The site on this bacterial endonuclease poses a problem of mixed chemistry. Aliphatic side chains and a tryptophan lie among charged and polar groups on helices, strands and loops, and a binder must cover the former without stranding the latter. The binder here is a 118-residue nanobody. All structures and binding outcomes are computed, and none has been checked by experiment.

Target sequence: MFYVYVLQSLKNGRLYTGSTNNLERRLSEHNAGQSKYTKHTAPFELVYKEVYNTRVDAFKREMFLKTGKGRDEIKKLLQAAVIQW

Starting nanobody: QVKLEESGGGLVQAGGSLRLSCAASGRASRASLTGWFRQTPGKERELVAAIIVGVDITHYADSVKGRFTISRDNAKSTVYLQMNSLKPEDTAVYYCAAKRIDSEKDYWGPGTQVTVSS

This is the structural model for those sequences.
């Protein structure tokens, strides 16, 4: 299984999108400051995830979510999660 | 492992204001979806207001729109509910709640009573 995930920095509220085959380990790495792009904004909370059967599909989704349209979709997904609560 | 602690409830006259606070510690301080529910005897808990940390996504029940405001202080891991123009119908136990999106489990505080008298 491959995950596309969105993290939110609890330090500054900014969103970070990535993909991994091991979500728990990757979250631990981000929260331990072991990633160049996120080491200064830890700790993080997982706010969204998707599961894909292949690495290629997960990567394509990750790249889309990093575009302007992808960011708009993330905002809509988070709004839906709030409403569905 | 998780603690949510409400404060700020009490007795207030109709038209008045109260500010509820919810402090999160432990794993609850890592939940990005937080909010307030309320419950009157014999009814299910209803969502009053919710917020996602740092993205200005908020949601309000129709019955409180324009009167209640939710906000969050990320540095203190504290969520606030400013309740203005209170009505007797707002009388309830108010619960702070938190949800991690990677979990099916919600976290709940013990609740604080809000009583609005006429």
């Amino acid at each position: 299984m491959f995950y596309v995930y969105v993290l939110q920095s609890l330090k500054n509220g900014r969103l970070y999108t990535g993909s991994t085959n091991n979500l728990e380990r990757r979250l631990s790495e981000h929260n331990a400051g072991q990633s160049k792009y996120t080491k200064h904004t830890a700790p993080f909370e997982l706010v969204y995830k998707e599961v894909y059967n292949t690495r290629v599909d997960a990567f394509k989704r990750e790249m889309f979510l990093k575009t302007g349209k992808g960011r708009d979709e993330i905002k809509k997904l988070l709004q839906a999660a709030v409403i569905q609560w | 492992q998780v603690k949510l602690e409400e404060s700020g409830g009490g007795l207030v006259q109709a038209g008045g204001s109260l500010r509820l606070s919810c402090a999160a510690s432990g794993r609850a301080s890592r939940a990005s979806l937080t909010g307030w529910f309320r419950q009157t005897p014999g009814k299910e808990r209803e969502l009053v207001a919710a917020i996602i940390v740092g993205v200005d996504i908020t949601h309000y029940a129709d019955s409180v729109k324009g009167r209640f405001t939710i906000s969050r202080d990320n540095a203190k891991s504290t969520v606030y509910l400013q309740m203005n123009s209170l009505k007797p119908e707002d009388t309830a136990v108010y619960y702070c709640a938190a949800k991690r999106i990677d979990s099916e489990k919600d976290y709940w505080g013990p609740g604080t009573q809000v009583t609005v008298s006429s």

Numbering runs sequentially along each chain and follows no antibody scheme. Replacements are always in the binder, and each mutant is built on the best design so far.

## Mutant 1: I57D/K99Y/R100N

Binder Ile57 rests against target Lys75, Leu78 and Gln79, Lys99 lies on target Trp85, and Arg100 forms a salt bridge with target Glu45. The predicted outcome, compared with the starting design, is a large loss. No reliable pose emerges. Putting a carboxylate against a leucine while removing an ion pair could account for this.

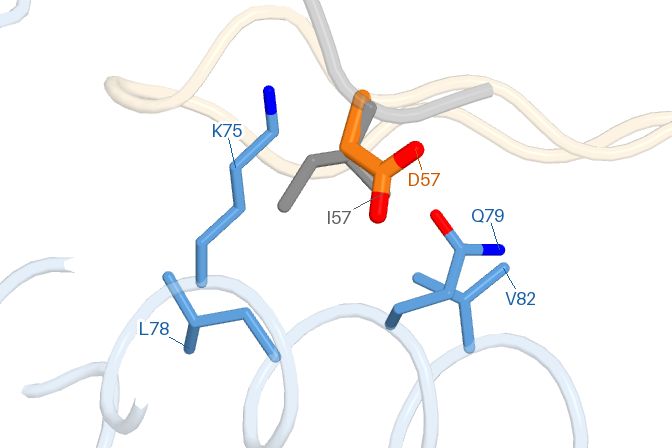
I57D overlaid on the earlier pose near target Lys75, Leu78, Gln79 and Val82, with the old side chain gray, the new one orange and target residues blue. These views use one predicted model apiece and draw its polar contacts as dashes; a bond that most other predictions lack is treated as absent in the text.

## Mutant 2: A31G/L33G/G35D

In CDR1, Leu33 contacts target Val82 and Trp85, while Ala31 grazes target Glu45 and Gly35 grazes Trp85. These replacements make the nanobody a much poorer predicted binder. Its placement becomes uncertain, perhaps because the glycines remove nonpolar surface and loosen the loop while aspartate brings charge near the indole.

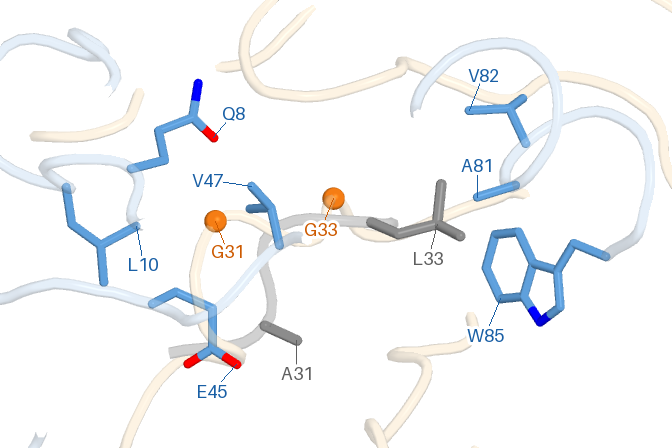
L33G and A31G overlaid on the earlier pose near target Glu45, Val82 and Trp85.

## Mutant 3: A50V/A98G/D102N

Ala50 sits against target Trp85, which Ala98 only brushes. Asp102 contacts target Leu46, close to the like charge of Glu45. Predicted binding is essentially unchanged, and the mutant is not retained. Val50 adds target Val82, and Asn102 hydrogen-bonds to the Leu46 backbone. These gains may be offset as binder Leu33 leaves Val82 and Asp106 loses its hydrogen bond to Trp85.

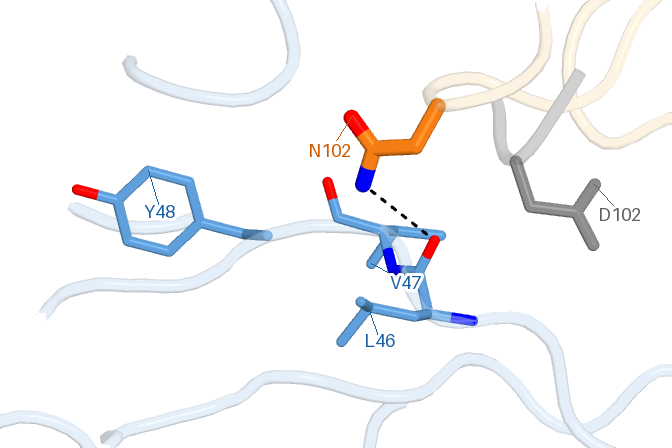
D102N beside target Leu46, Val47 and Tyr48, with the old binder overlaid on the new pose.

## Mutant 4: S32D/I57N

Ser32 lies against target Glu45, and Ile57 against the helix bearing target Leu78. The expected consequence is greatly weakened binding, with no dependable pose. Asp32 would probably repel Glu45, and asparagine, like aspartate before it, is a poor substitute for isoleucine's hydrocarbon.

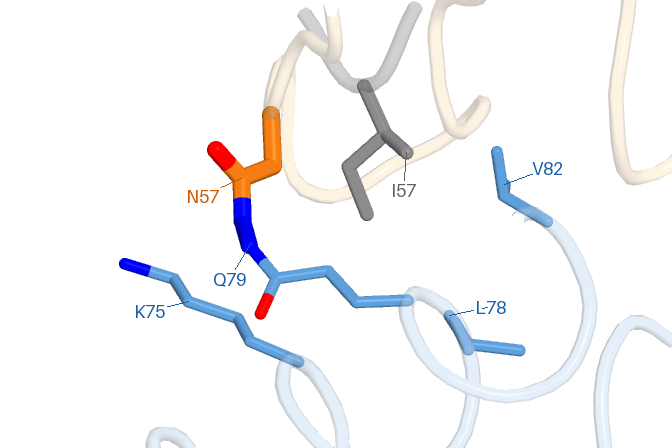
I57N beside target Lys75, Leu78, Gln79 and Val82.

## Mutant 5: S29W/A97Y

Ser29 skims target Leu10, and Ala97 sits against target Trp85. Against the best design so far, the computed result is a heavy loss. The complex cannot be modelled with confidence. A tyrosine ring may take up the space that the target's indole needs, although Trp29 could also contribute.

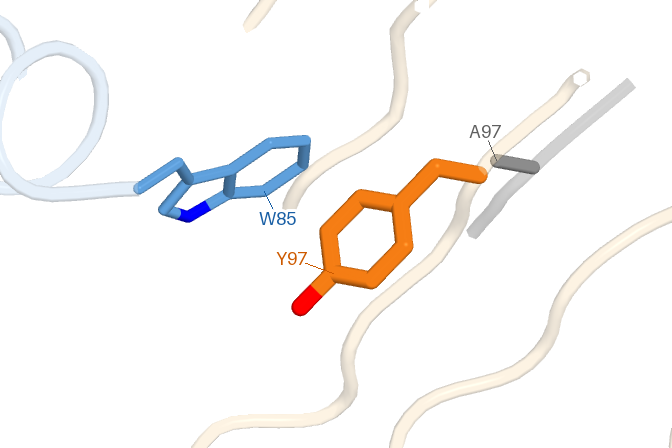
A97Y beside target Trp85.

## Mutant 6: S32T/V53S/A97L

Ser32 contacts target Glu45, Val53 makes a backbone hydrogen bond to target Gln8, and Ala97 meets target Trp85. The mutant is predicted to be a far poorer binder and has no settled pose. Serine can offer the same backbone bond, so crowding by Leu97 is a plausible cause, though it is not isolated.

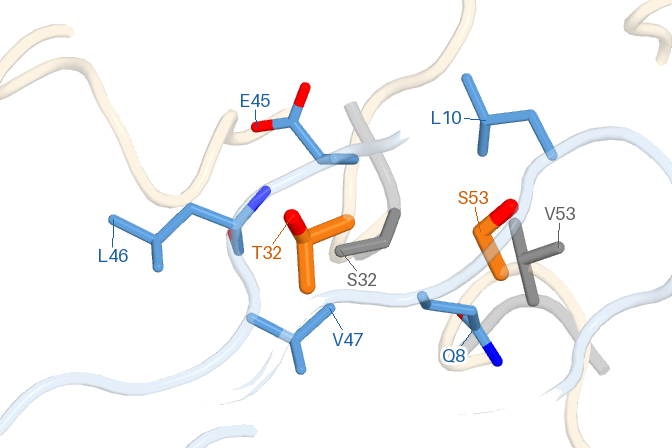
S32T and V53S overlaid on the earlier pose near target Gln8, Leu10 and Glu45.

## Mutant 7: L33A/I52L/I101L

Leu33 spans target Val82 and Trp85, Ile52 spans target Leu78 and Val82, and Ile101 contacts target Val47. Modelled binding is reduced. Leu101 keeps its partner, but Ala33, Leu52 and the unaltered binder His59 all lose Val82. Uncovering this nonpolar helix residue is the likely cost.

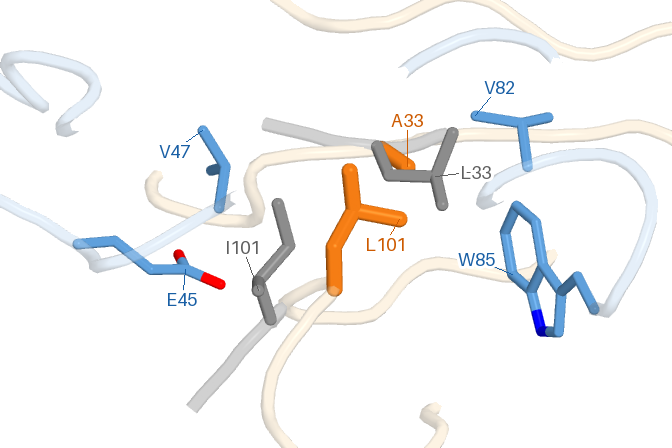
I101L and L33A near target Val47, Val82 and Trp85, with the old binder overlaid on the new pose.

## Mutant 8: V53A/A98V/D106L

Val53 bonds through its backbone to target Gln8, Ala98 grazes target Trp85, and Asp106 hydrogen-bonds to Trp85. Binding is expected to be preserved, and the starting design stays in place. Ala53 keeps the backbone bond, Val98 remains peripheral, and Leu106 lies against the indole, apparently trading a polar contact for a comparable nonpolar one.

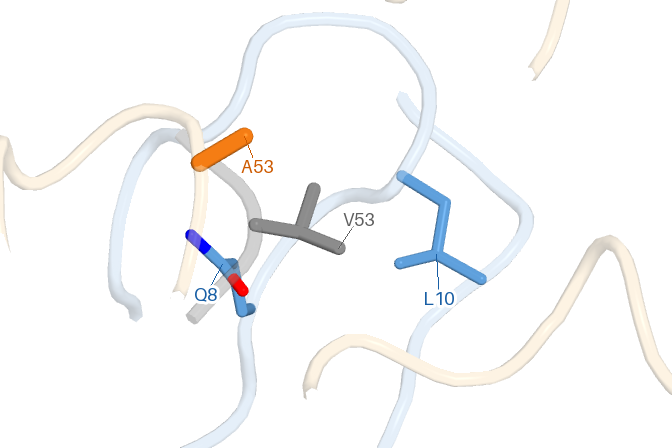
V53A beside target Gln8 and Leu10.

## Mutant 9: S29F/A50Q/I101T

Ser29 lightly touches target Leu10, Ala50 contacts target Trp85, and Ile101 contacts target Val47. The predicted outcome is a large loss, without a credible pose. Gln50 and Thr101 both bring polar groups to nonpolar contacts, which may be costly to bury.

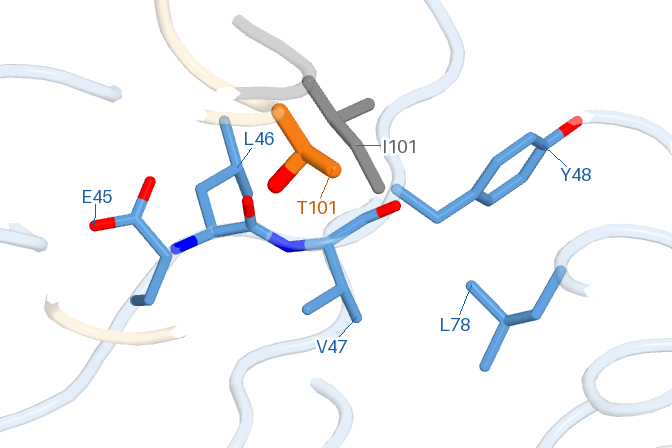
I101T overlaid on the earlier pose near target Leu46, Val47 and Leu78.

## Mutant 10: L33V/T34L/K99F

Leu33 and Lys99 both lie on target Trp85, with Leu33 also reaching Val82, while Thr34 is at the indole's fringe. Relative to the best design so far, this is a much weaker predicted binder, and its pose is unresolved. Valine may be too short, or phenylalanine too rigid to replace lysine's flexible chain.

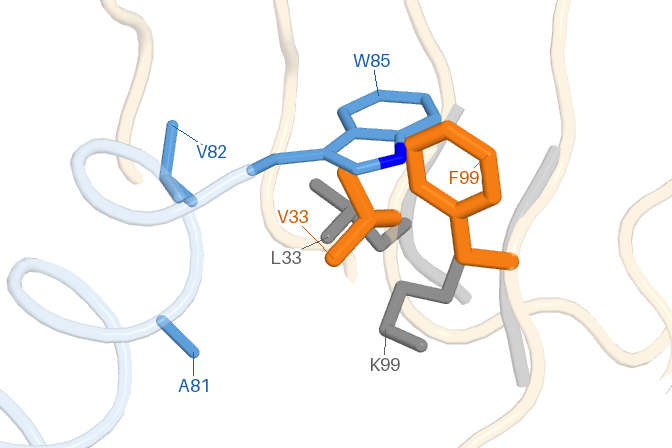
L33V and K99F overlaid on the earlier pose near target Ala81, Val82 and Trp85.

## Mutant 11: G54H/A97F

Gly54 passes lightly over target Gln8 and Gly13, and Ala97 abuts target Trp85. Computed binding is sharply reduced, with no trustworthy pose. Every enlargement of position 97 has now accompanied this result, suggesting little room there, although His54 may add its own strain.

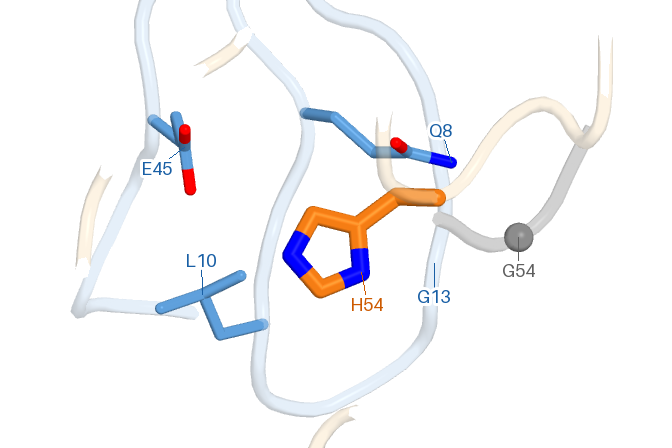
G54H near target Gln8, Leu10, Gly13 and Glu45.

## Mutant 12: S32Y/G35M/R100H

Ser32 and Arg100 both contact target Glu45, the arginine through a salt bridge, and Gly35 grazes target Trp85. The predicted consequence is severely weakened binding. No clear pose is found. Histidine is short and mostly neutral, so it probably cannot sustain the ion pair, while the other replacements add considerable bulk.

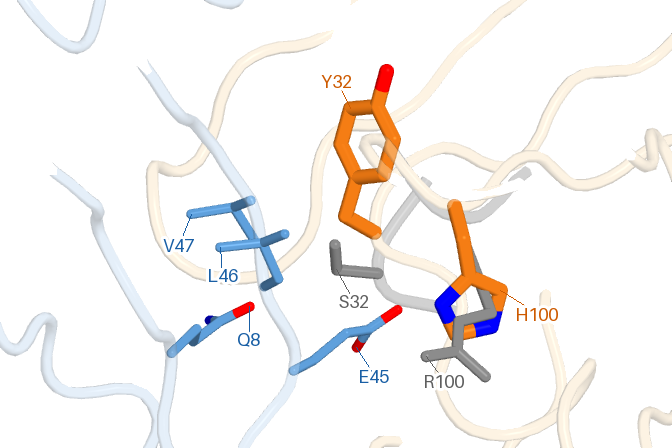
S32Y and R100H near target Gln8, Glu45, Leu46 and Val47.

## Mutant 13: A98I/I101W/D106W

In CDR3, Ile101 contacts target Val47, while Ala98 brushes target Trp85 and Asp106 hydrogen-bonds to it. The modelled outcome is a loss, and the binder's position is uncertain. Three larger side chains may overfill the loop's space, but there are no reliable contacts to show this.

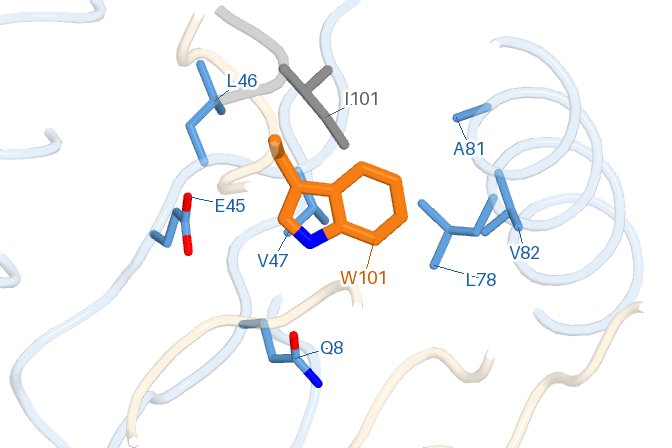
I101W near target Val47, Leu78, Ala81 and Val82.

## Mutant 14: V53W/I101L

Val53 contributes its backbone bond to target Gln8, and Ile101 rests on target Val47. These replacements make the nanobody a better predicted binder, and it becomes the best design so far.

Trp53 keeps the bond and spreads over target Leu10, Asn12 and Gly13, while Leu101 retains Val47. Binder Asn74 gains a hydrogen bond to the Leu10 backbone, though Arg100 no longer lies closely against target Glu45. The broad indole covering this loop probably helps, but neither replacement is tested alone.

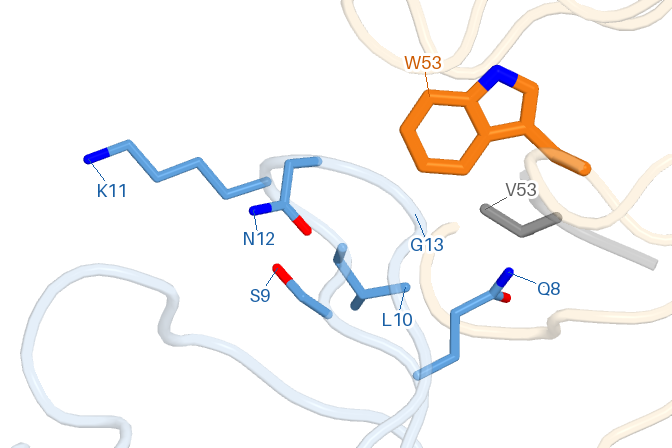
V53W beside target Gln8, Leu10, Asn12 and Gly13.

## Mutant 15: L33W/H59R/A98S

Leu33 and His59 share target Val82, and Leu33 also contacts target Trp85, which Ala98 skims. Predicted binding falls steeply, and no convincing pose remains. Tryptophan may be too large for the leucine's place, and arginine would put charge beside a valine.

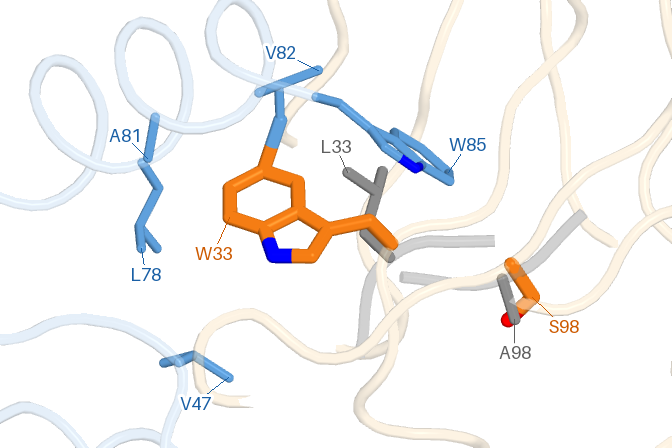
L33W and A98S near target Leu78, Val82 and Trp85.

## Mutant 16: L33M/G54F/H59D

Leu33 contacts target Val82 and Trp85, Gly54 grazes target Gln8 and Gly13, and His59 meets Val82. The expected consequence is much weaker binding.

Met33 keeps both partners and adds target Ala81. Phe54 covers target Gln8, Leu10 and Gly13 and makes a backbone bond to Gln8. However, binder Trp53 loses target Asn12 and Gly13, and binder Ser32 trades a hydrogen bond to Gln8 for one to the target Leu46 backbone. Competition between the rings and the charge of Asp59 against Val82 may matter, but the contacts do not explain so large a loss.

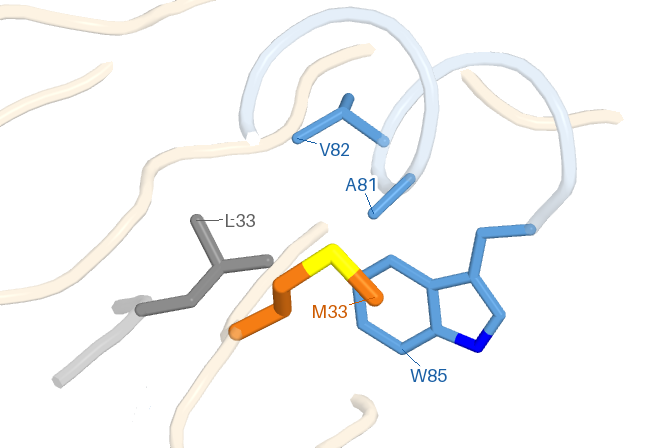
L33M beside target Ala81, Val82 and Trp85.

## Mutant 17: L33N/G35V/I52V

Leu33 bridges target Val82 and Trp85, Gly35 lies just at Trp85, and Ile52 covers target Leu78 and Val82. Compared with the best design so far, the computed outcome is a large loss.

Val35 now contacts Trp85, but Asn33 and binder Ala50 lose it. Val52 hardly reaches the helix, binder His59 leaves Val82, and binder Asn74 loses its bond to target Leu10. New contacts with target Leu46 and Ile83 apparently cannot make up for the disturbed nonpolar core.

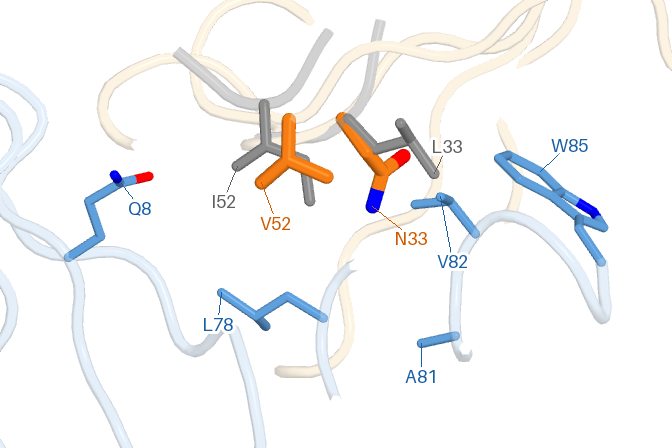
L33N and I52V near target Leu78, Val82 and Trp85.

## Mutant 18: S32A/T34N/D102L

Ser32 now hydrogen-bonds to target Gln8, Thr34 brushes target Trp85, and Asp102 contacts target Leu46 near the negative Glu45. The mutant is a better predicted binder and is carried forward.

Ala32 gives up the hydrogen bond and Asn34 stays marginal, but Leu102 lies along target Leu46, Val47, Tyr48 and Lys49. Binder Arg30 gains a salt bridge with Glu45, and Arg100 again lies against it. Since Asn102 removed the same charge in a mutant with no net gain, added nonpolar coverage may matter alongside charge relief, although neither is isolated.

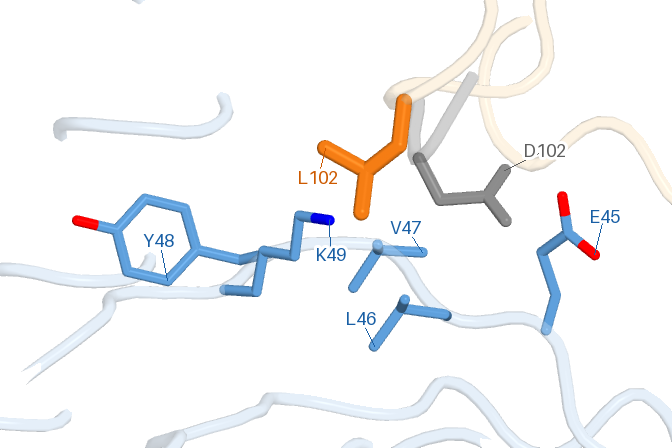
D102L beside target Glu45, Leu46, Val47, Tyr48 and Lys49.

## Mutant 19: R100P/D106A

Arg100 pairs with target Glu45, and Asp106 hydrogen-bonds to target Trp85. Predicted binding is reduced. Pro100 and Ala106 scarcely reach these partners, and binder Arg30 loses both its Glu45 salt bridge and a hydrogen bond to the target Phe44 backbone. New backbone bonds to Glu45 and target Gln79 seem insufficient to replace the ion pairs.

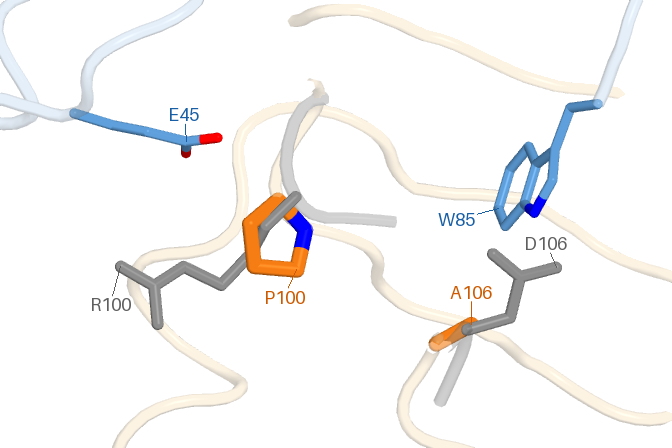
R100P and D106A beside target Glu45 and Trp85.

## The final design and the site's preferences

The best design overall is mutant 18, carrying S32A/T34N/V53W/I101L/D102L. It is predicted to bind far better than the starting nanobody, with moderate confidence in the modelled interface.

Final sequence: QVKLEESGGGLVQAGGSLRLSCAASGRASRAALNGWFRQTPGKERELVAAIIWGVDITHYADSVKGRFTISRDNAKSTVYLQMNSLKPEDTAVYYCAAKRLLSEKDYWGPGTQVTVSS

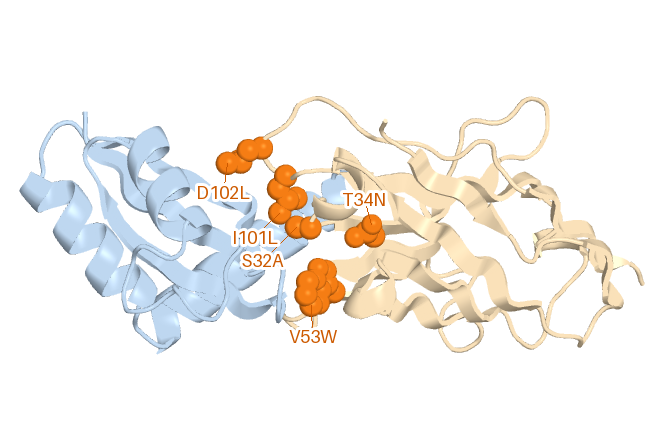
The final complex, with the target pale blue, the binder pale orange and side chains that differ from the start as orange spheres.

Because replacements come in groups, preferences at single positions remain inferences. The predictions favor enclosing target Trp85 with binder Leu33, Phe37, Leu47, Ala50, Ala97 and Lys99, with either a hydrogen bond or a leucine contact from position 106. They also favor keeping Ile52, Ile57 and His59 over the target helix at Leu78 and Val82.

Around that core, they favor a broad aromatic at binder position 53 over the target's Leu10 loop, leucines at 101 and 102 along the Val47 strand, and arginines at 30 and 100 facing Glu45. They disfavor bulk at binder positions 32, 35, 54 and 97, polar groups at 57, departures from leucine at 33, and acids near target Glu45.